User: A leucine on one of the target's helices, with lysines close by, faces an 84-residue minibinder. The target is a bacterial stress-response A/B barrel domain-containing protein.

Target sequence: MINHVVLFKLKDYPAEEKTEVIAELKAMLLGLKDKIAELKHIEVGENYELDSKSYDLALISHFESVEDLDVYRVHPEHLKVVKRVGETTEARAAVDFNF

Starting binder: GEIVPEKRPGYNYPDVPPYALKADSVDEVIDLAENELNLRVERVVEEDDIQFLITRSRRKGRLVIFEIEIDEKGTYWAYPVPDQ

In silico complex, binder last:
């Protein structure tokens, strides 16, 4: 299987707005599970410290193959999330590994 | 159209190439991707007024996805986006 792990750092928002953006992104990511058959497992974690210097969100997701990960990447529902992530984040880091 | 050495404003992703495709139409964006970047264009995905150009490198078939935005002058800007 493939483990697709991504960390996101949000743009600099006021604290109340940052909380709302984080909630929006989590809901969009978690909602993909019911829309994309190739997405076999998904976890989204929020940093417990809102104003830390570390990243703000973590995505952990599982796919049966690299081909299924490709299907996910170009899926119209995922591309909507890509757009919103691009509007709200300033950095990300990712690793894809076999398990 | 032309390739400009500009990132999408607010993008700091080290794995996103620091350029954009600037054109007058989607067809010109496609021509730039194919002829100047030597990419194989697969399709345009349009959902809720959001446009993405799905391409692959010709050598290894790696996905290269662009988000297409239209500015207030009607100019098309295609920015590379993260693979994930």
């Amino acid at each position: 299987m493939i483990n697709h792990v991504v960390l996101f750092k949000l743009k600099d928002y006021p604290a109340e707005e940052k909380t709302e953006v984080i909630a929006e992104l989590k809901a969009m990511l978690l909602g993909l599970k019911d829309k994309i058959a190739e997405l076999k497992h998904i976890e989204v974690g929020e940093n417990y410290e809102l104003d830390s210097k570390s990243y703000d969100l973590a995505l952990i997701s599982h796919f049966e193959s690299v081909e299924d990960l490709d299907v996910y990447r170009v899926h119209p529902e995922h591309l909507k999330v890509v757009k919103r992530v691009g509007e709200t984040t300033e950095a990300r880091a990712a690793v894809d590994f076999n398990f | 159209g032309e390739i400009v050495p500009e990132k999408r404003p607010g993008y700091n992703y080290p794995d996103v190439p620091p350029y954009a495709l600037k054109a007058d139409s989607v067809d010109e964006v496609i021509d730039l991707a194919e002829n100047e970047l030597n990419l194989r264009v697969e399709r345009v995905v349009e959902e809720d007024d959001i446009q993405f150009l799905i391409t692959r490198s010709r050598r290894k078939g790696r996905l290269v996805i662009f988000e297409i935005e239209i500015d207030e002058k009607g100019t098309y800007w295609a920015y590379p986006v993260p693979d994930q």

How do they fit together?

Expert: That leucine is the target's Leu79, and the binder's Val45, Phe52 and Ile65 rest against it. Nearby, the binder's acidic residues pair with target Lys80 and Lys83, while a binder loop reaches the target strand carrying Arg92. Every structure and effect here comes from computation, with nothing measured. Each round is compared with the incumbent, the best design so far.

User: The first round combines R43Q and E67R. Binder Arg43 grazes target Val74, and Glu67 forms a salt bridge with target Lys83. Does the variant show enhanced predicted affinity?

Expert: No, it is predicted to be comparable, so the starting design stays. Gln43 has no lasting contact, and Arg67 only brushes target Lys83, Gly86 and Glu87. The salt bridge seems dispensable, though the mutations could offset each other.

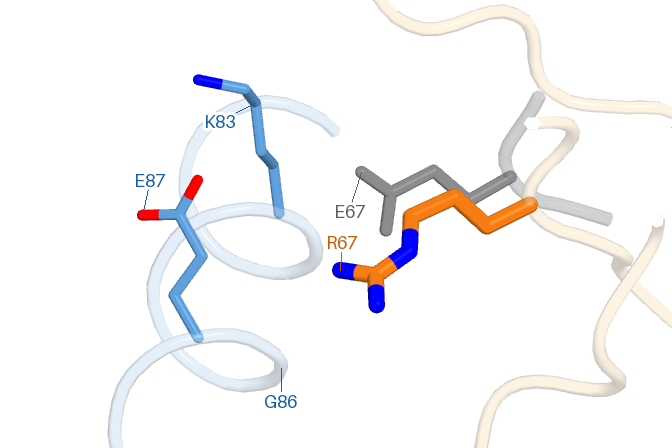
E67R near target Lys83, Gly86 and Glu87, with the old side chain gray, the new one orange and target residues blue. In every panel, a dashed line is a polar contact in that particular model; the text follows the consensus of the predictions, so the two can differ.

User: Next come E47Q and D83Y. Binder Glu47 touches target Pro76, pairs with Lys80 and sits near the like-charged Glu77, while binder Asp83 leans on target Arg73. Is modelled binding better, or not?

Expert: Not better; it is modelled as about unchanged, and neither is kept. Gln47 still touches target Pro76 and Lys80 and hydrogen-bonds to Glu77, while Tyr83 skims target Arg92 and Ala94. Relieving the repulsion may roughly repay the lost salt bridge.

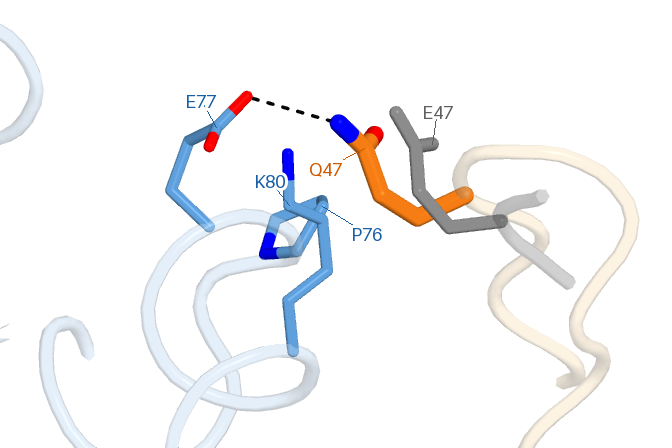
E47Q with target Pro76, Glu77 and Lys80.

User: Explain briefly how E67V, at the binder glutamate paired with target Lys83, changes predicted binding.

Expert: It leaves predicted binding about as is, and is not adopted. Val67 lies against the lysine without a charge pair. With the arginine result, this suggests the position needs no acid.

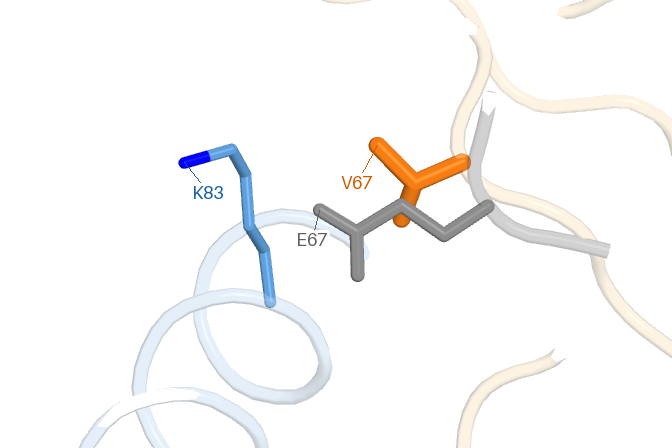
E67V with target Lys83.

User: Binder Pro80, in a strand, makes no persistent target contact. Is P80A predicted to be a gain-of-affinity mutation?

Expert: Yes, predicted affinity improves greatly, and this becomes the incumbent. Ala80 makes no contact either, but binder Ile50 now meets target Leu79 and Lys80, and Phe52 reaches target Val82, while Ile65 leaves Leu79. Proline restricts the backbone and lacks an amide hydrogen, so alanine may let the strand settle and seat the sheet better.

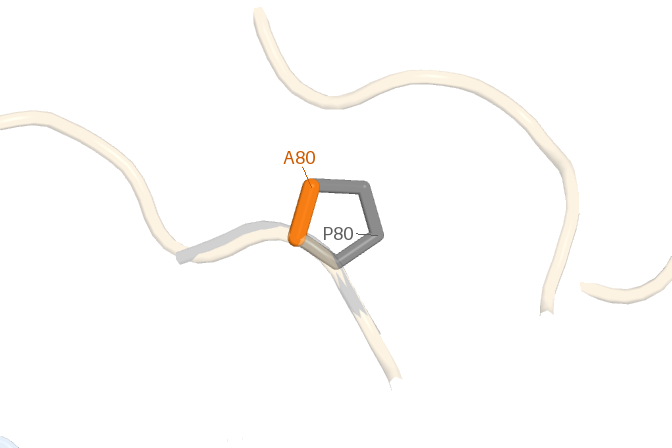
P80A, with no target residue near enough to draw.

User: In this incumbent, binder Asp49 lies in a loop against target Lys83. Does D49E leave predicted affinity intact?

Expert: No, predicted affinity drops sharply, and Asp49 stays. Glu49 has no stable contact, and neighbouring Ile50 loses target Leu79 and Lys80. The charge is the same, so the longer side chain may be rearranging the loop.

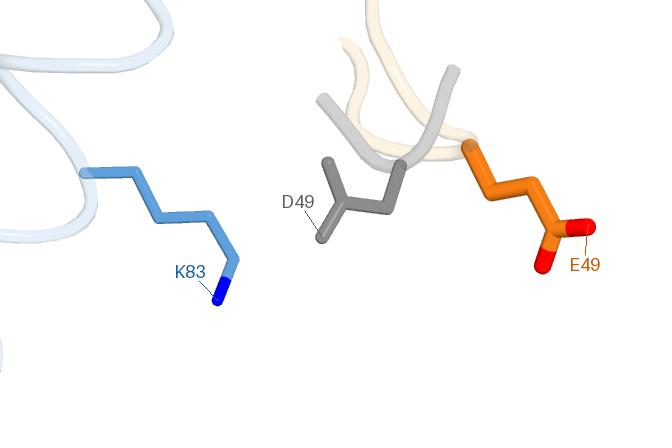
D49E with target Lys83.

User: Now D49Y comes with D83P. Binder Asp49 touches target Lys83, and binder Asp83 has a backbone hydrogen bond with target Arg92. What is the computed consequence?

Expert: Computed binding becomes stronger, and both mutations join P80A in the incumbent. Tyr49 lies against target Lys80 and Lys83, while Pro83 lightly touches target Arg73, His78, Val82 and Arg92. Binder Gly10 also gains a backbone hydrogen bond with target Lys11. An aromatic ring suits the long hydrocarbon stems of lysines, and proline may stiffen the tail, but neither can be credited alone.

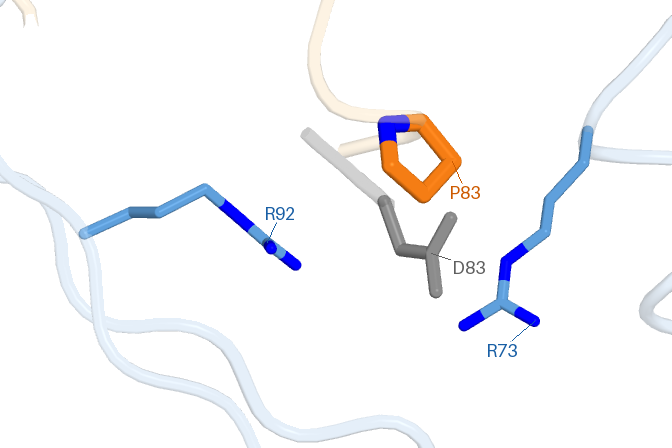
D83P with target Arg73 and Arg92.

User: Take E6Q with R56L. Binder Glu6 has no regular target partner, and Arg56 forms a salt bridge with target Asp70. Is predicted affinity enhanced over the incumbent?

Expert: No, it is predicted to be greatly diminished, and the pair is dropped. Neither new residue holds a contact, the binder shifts, and its Gly10 and Tyr11 lose target Lys11 and Gly86. Leucine cannot replace the charge pair, but this round cannot say which mutation is responsible.

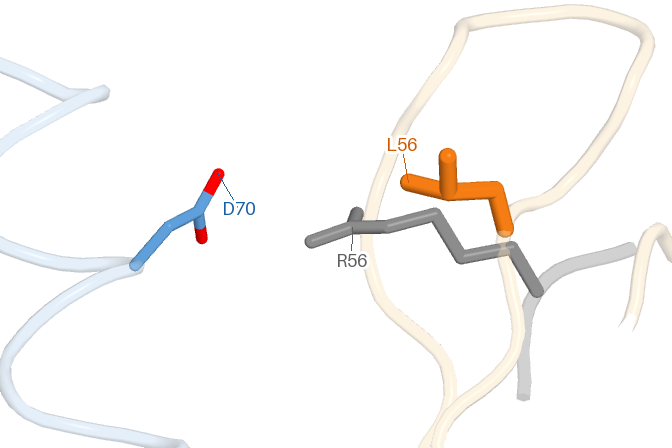
R56L with target Asp70.

User: With E6Q alone, at that same non-contacting loop position, is modelled binding better, or not?

Expert: Not better. It is modelled as far worse, so Glu6 stays. Gln6 also makes no contact, yet binder Gly10 loses target Lys11, and Tyr13 loses target Thr89 and Glu90. Glu6 may support this loop from within the binder. Since E6Q suffices for a large loss, the previous round does not establish the value of Arg56.

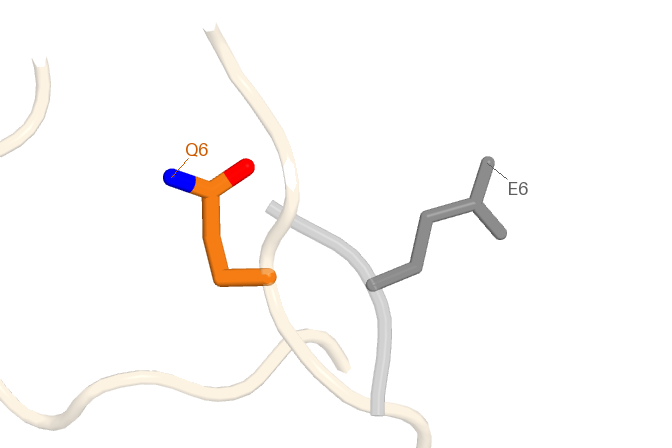
E6Q, with the old binder laid onto the new pose and no target residue within drawing range.

User: Binder Lys73 sits in a loop with no lasting hold on the target. How does K73D change predicted binding?

Expert: It severely erodes predicted binding and is discarded. Asp73 makes no contact, but binder Tyr49 loses target Lys80 and Lys83. The charge reversal may disturb the binder's own structure, though the contacts do not show how.

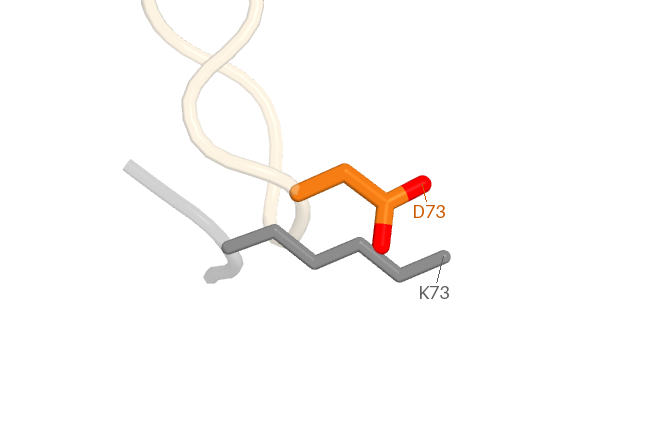
K73D, with no target residue close by.

User: Binder Glu46, in a strand, also lacks a consistent target contact. Is E46D a predicted gain in affinity?

Expert: No, it reduces predicted affinity, and Glu46 is retained. Asp46 engages nothing on the target, while binder Ile50 trades target Pro76 for Lys83. Aspartate generally suits strands less well than glutamate, which could explain the loss.

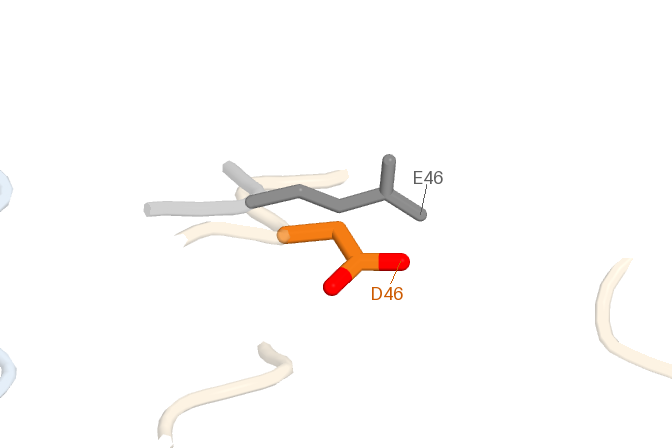
E46D, with no target residue in range.

User: Binder Phe52 rests on target Leu79. Does F52I leave predicted affinity intact?

Expert: No, predicted affinity drops steeply, and the incumbent stands. No reliable bound arrangement emerges, so new contacts cannot be described. Isoleucine is hydrophobic too, but its smaller, branched shape probably cannot fill the ring's place.

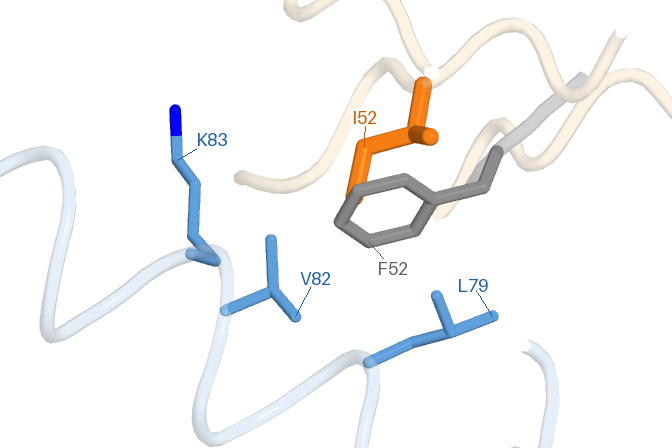
F52I with target Leu79, Val82 and Lys83.

User: Neither binder Lys7, in a loop, nor Gln51, in a strand, keeps a target contact. What is the computed consequence of K7T with Q51L?

Expert: Computed binding becomes much weaker, and both are set aside. The placement of the binder is too uncertain to read contacts from. An effect on its own fold is possible, but the cause remains open.

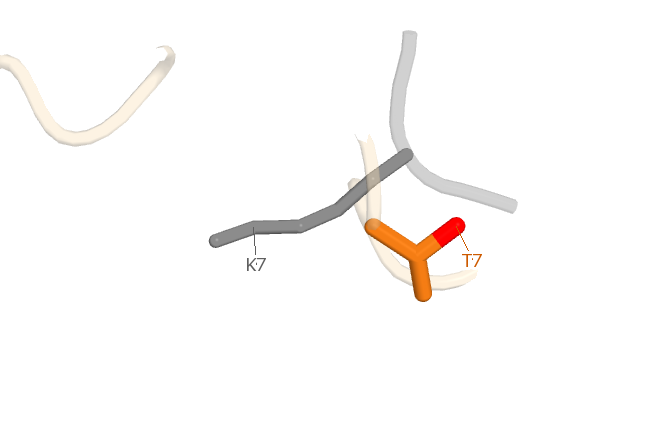
K7T, with no target residue near enough to show.

User: E6Q and E46D now come together, both at binder positions without stable target contacts. Is predicted affinity enhanced?

Expert: No, it is predicted to be much diminished, and the incumbent holds. Neither new residue engages the target, and binder Gly10 and Tyr13 again lose target Lys11 and Thr89. This resembles E6Q alone, with no sign of rescue by Asp46.

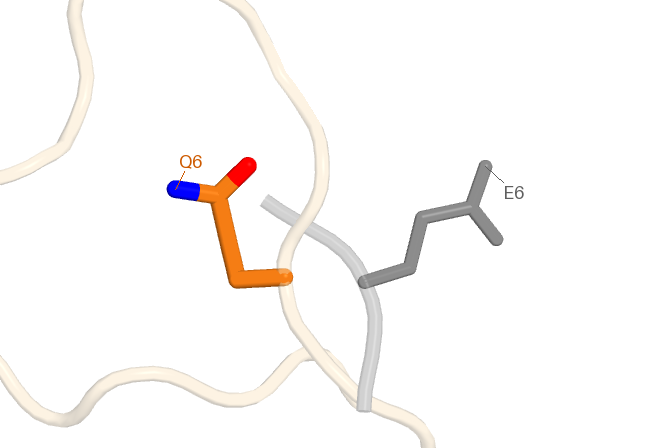
E6Q, with the old binder laid onto the new pose and no target residue drawn.

User: What about K7T by itself, replacing that non-contacting binder lysine? Is modelled binding better, or not?

Expert: It is modelled as far worse, so Lys7 stays. Thr7 makes no contact, while binder Gly10 and Tyr11 lose target Lys11 and Gly86. Like Glu6, Lys7 may help position this loop. A large loss thus needs no Q51L, whose own effect is unknown.

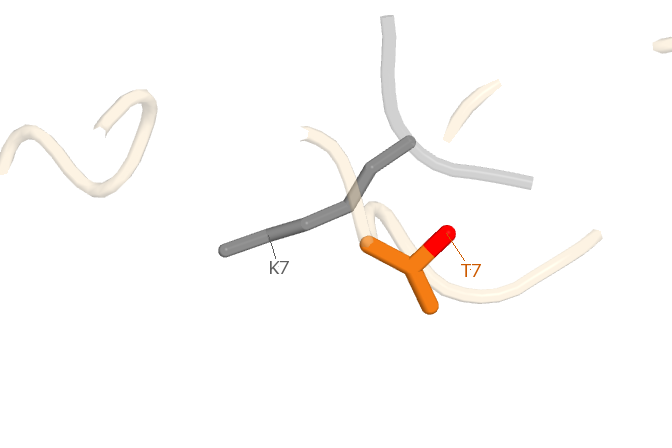
K7T alone, with no target residue within reach.

User: Binder Glu47 touches target Pro76 near Glu77, and Tyr49 lies across target Lys80 and Lys83. How do E47R and Y49R together change predicted binding?

Expert: They erode predicted binding heavily and are rejected. The complex has no dependable predicted arrangement. Two arginines beside the target's lysines plausibly cause repulsion, and the tyrosine ring is gone too, but these effects cannot be separated.

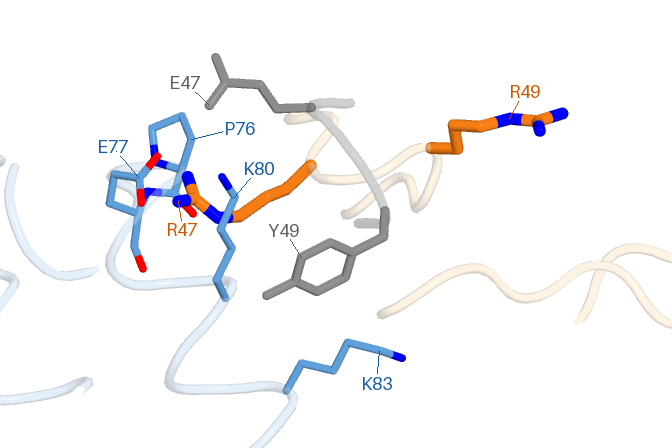
E47R and Y49R, laid onto the earlier design's pose, with target Pro76, Glu77, Lys80 and Lys83.

User: Binder Arg43 just brushes target Val74, and binder Lys73 has no regular partner on the target. Is R43E with K73D a predicted gain in affinity?

Expert: No, it greatly reduces predicted affinity, and neither is carried forward. The new acids make no lasting contact, and binder Tyr49 again leaves both target lysines. K73D alone does much the same, so little can be concluded about Glu43.

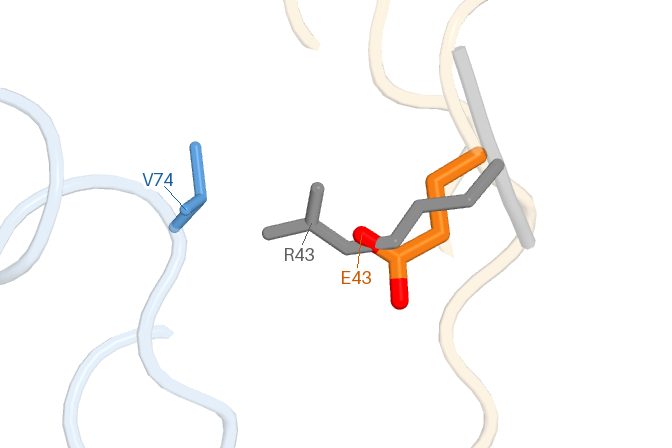
R43E with target Val74.

User: Binder Ile54, in a strand, sits against target Val74. Does I54L leave predicted affinity intact?

Expert: No, predicted affinity falls a long way, and Ile54 remains. Leu54 still touches Val74, but binder Val45 loses target Pro76, and Asp48 and Tyr49 lose their packing against target Lys80. Isoleucine's branch near the backbone favors strands, and moving it may alter how the sheet meets the helix.

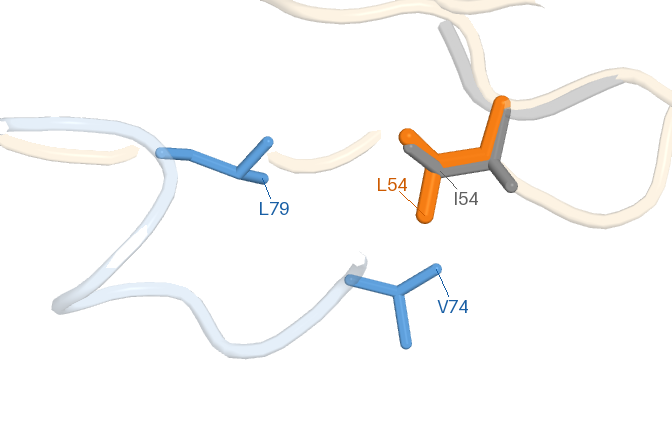
I54L with target Val74 and Leu79.

User: Binder Asp48 nestles against target Lys80 and forms a salt bridge with it. What is the computed consequence of D48L?

Expert: Computed binding becomes far weaker, so the aspartate is kept. Leu48 still touches Lys80 but cannot pair with its charge, and binder Tyr49 loses that lysine. This loop position seems to need the charge, or the turn geometry aspartate allows.

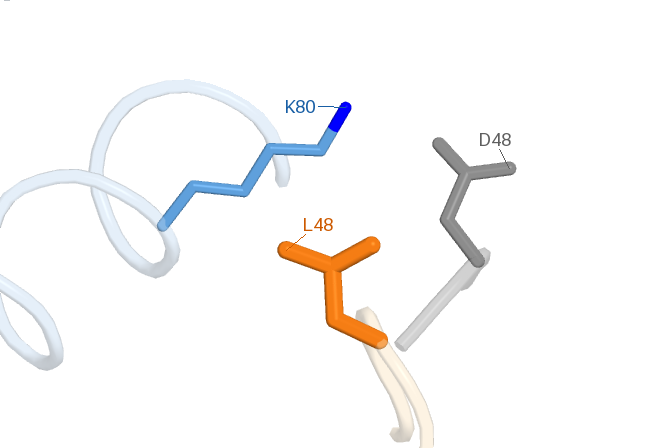
D48L with target Lys80.

User: Binder Tyr13 lies along target Thr89, Glu90 and Arg92. Does the Y13E variant show enhanced predicted affinity?

Expert: No, it is predicted to be diminished, and Tyr13 stays. Glu13 touches target Ala91 and Arg92, forming a salt bridge with Arg92 and a hydrogen bond to its backbone, but gives up Thr89 and Glu90. Those exposed polar bonds apparently do not repay the ring's broad coverage.

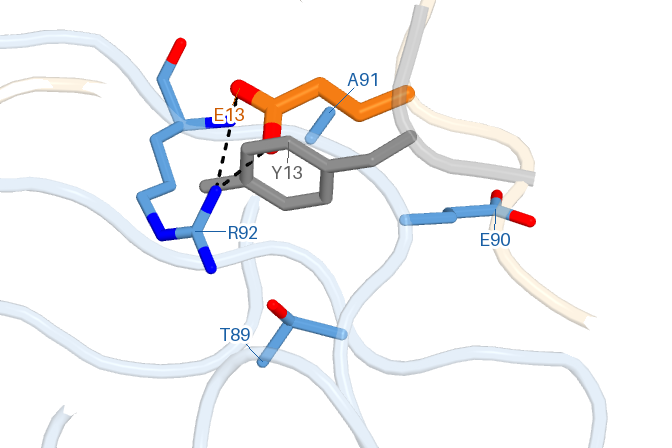
Y13E with target Thr89, Glu90, Ala91 and Arg92.

User: Which design comes out best overall?

Expert: The one carrying D49Y, P80A and D83P. It is predicted to bind far better than the start, with a confidently modelled interface.

Final binder: GEIVPEKRPGYNYPDVPPYALKADSVDEVIDLAENELNLRVERVVEEDYIQFLITRSRRKGRLVIFEIEIDEKGTYWAYAVPPQ

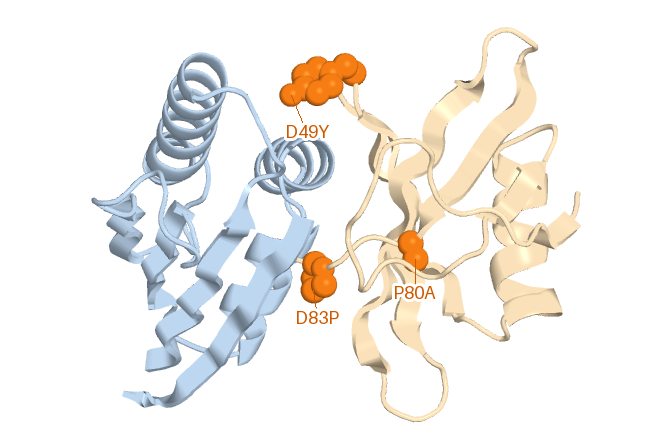
The final complex, with the target pale blue, the binder pale orange and the side chains that differ from the start as orange spheres.

User: What does this target want from a binder?

Expert: The predictions favor a well-fitted hydrophobic sheet over target Val74, Pro76 and Leu79, supplied by binder Val45, Ile50, Phe52, Ile54 and Leu63. Shape appears to matter, with a ring preferred at 52 and isoleucine at 54.

At target Lys80 and Lys83, they favor binder Asp48 and the aromatic Tyr49, although the tyrosine's gain comes jointly with Pro83. Binder position 67 seems tolerant, and the salt bridge from Arg56 to target Asp70 is never tested alone. Along target Thr89 to Arg92, the binder's Tyr13 is preferred to glutamate.

Behind the interface, they favor alanine over proline at binder position 80, and keeping Glu6, Lys7, Glu46 and Lys73 despite their lack of direct contacts. They argue against paired arginines facing the target's lysines, and against assuming that a similar side chain, or a position away from the target, makes a mutation harmless.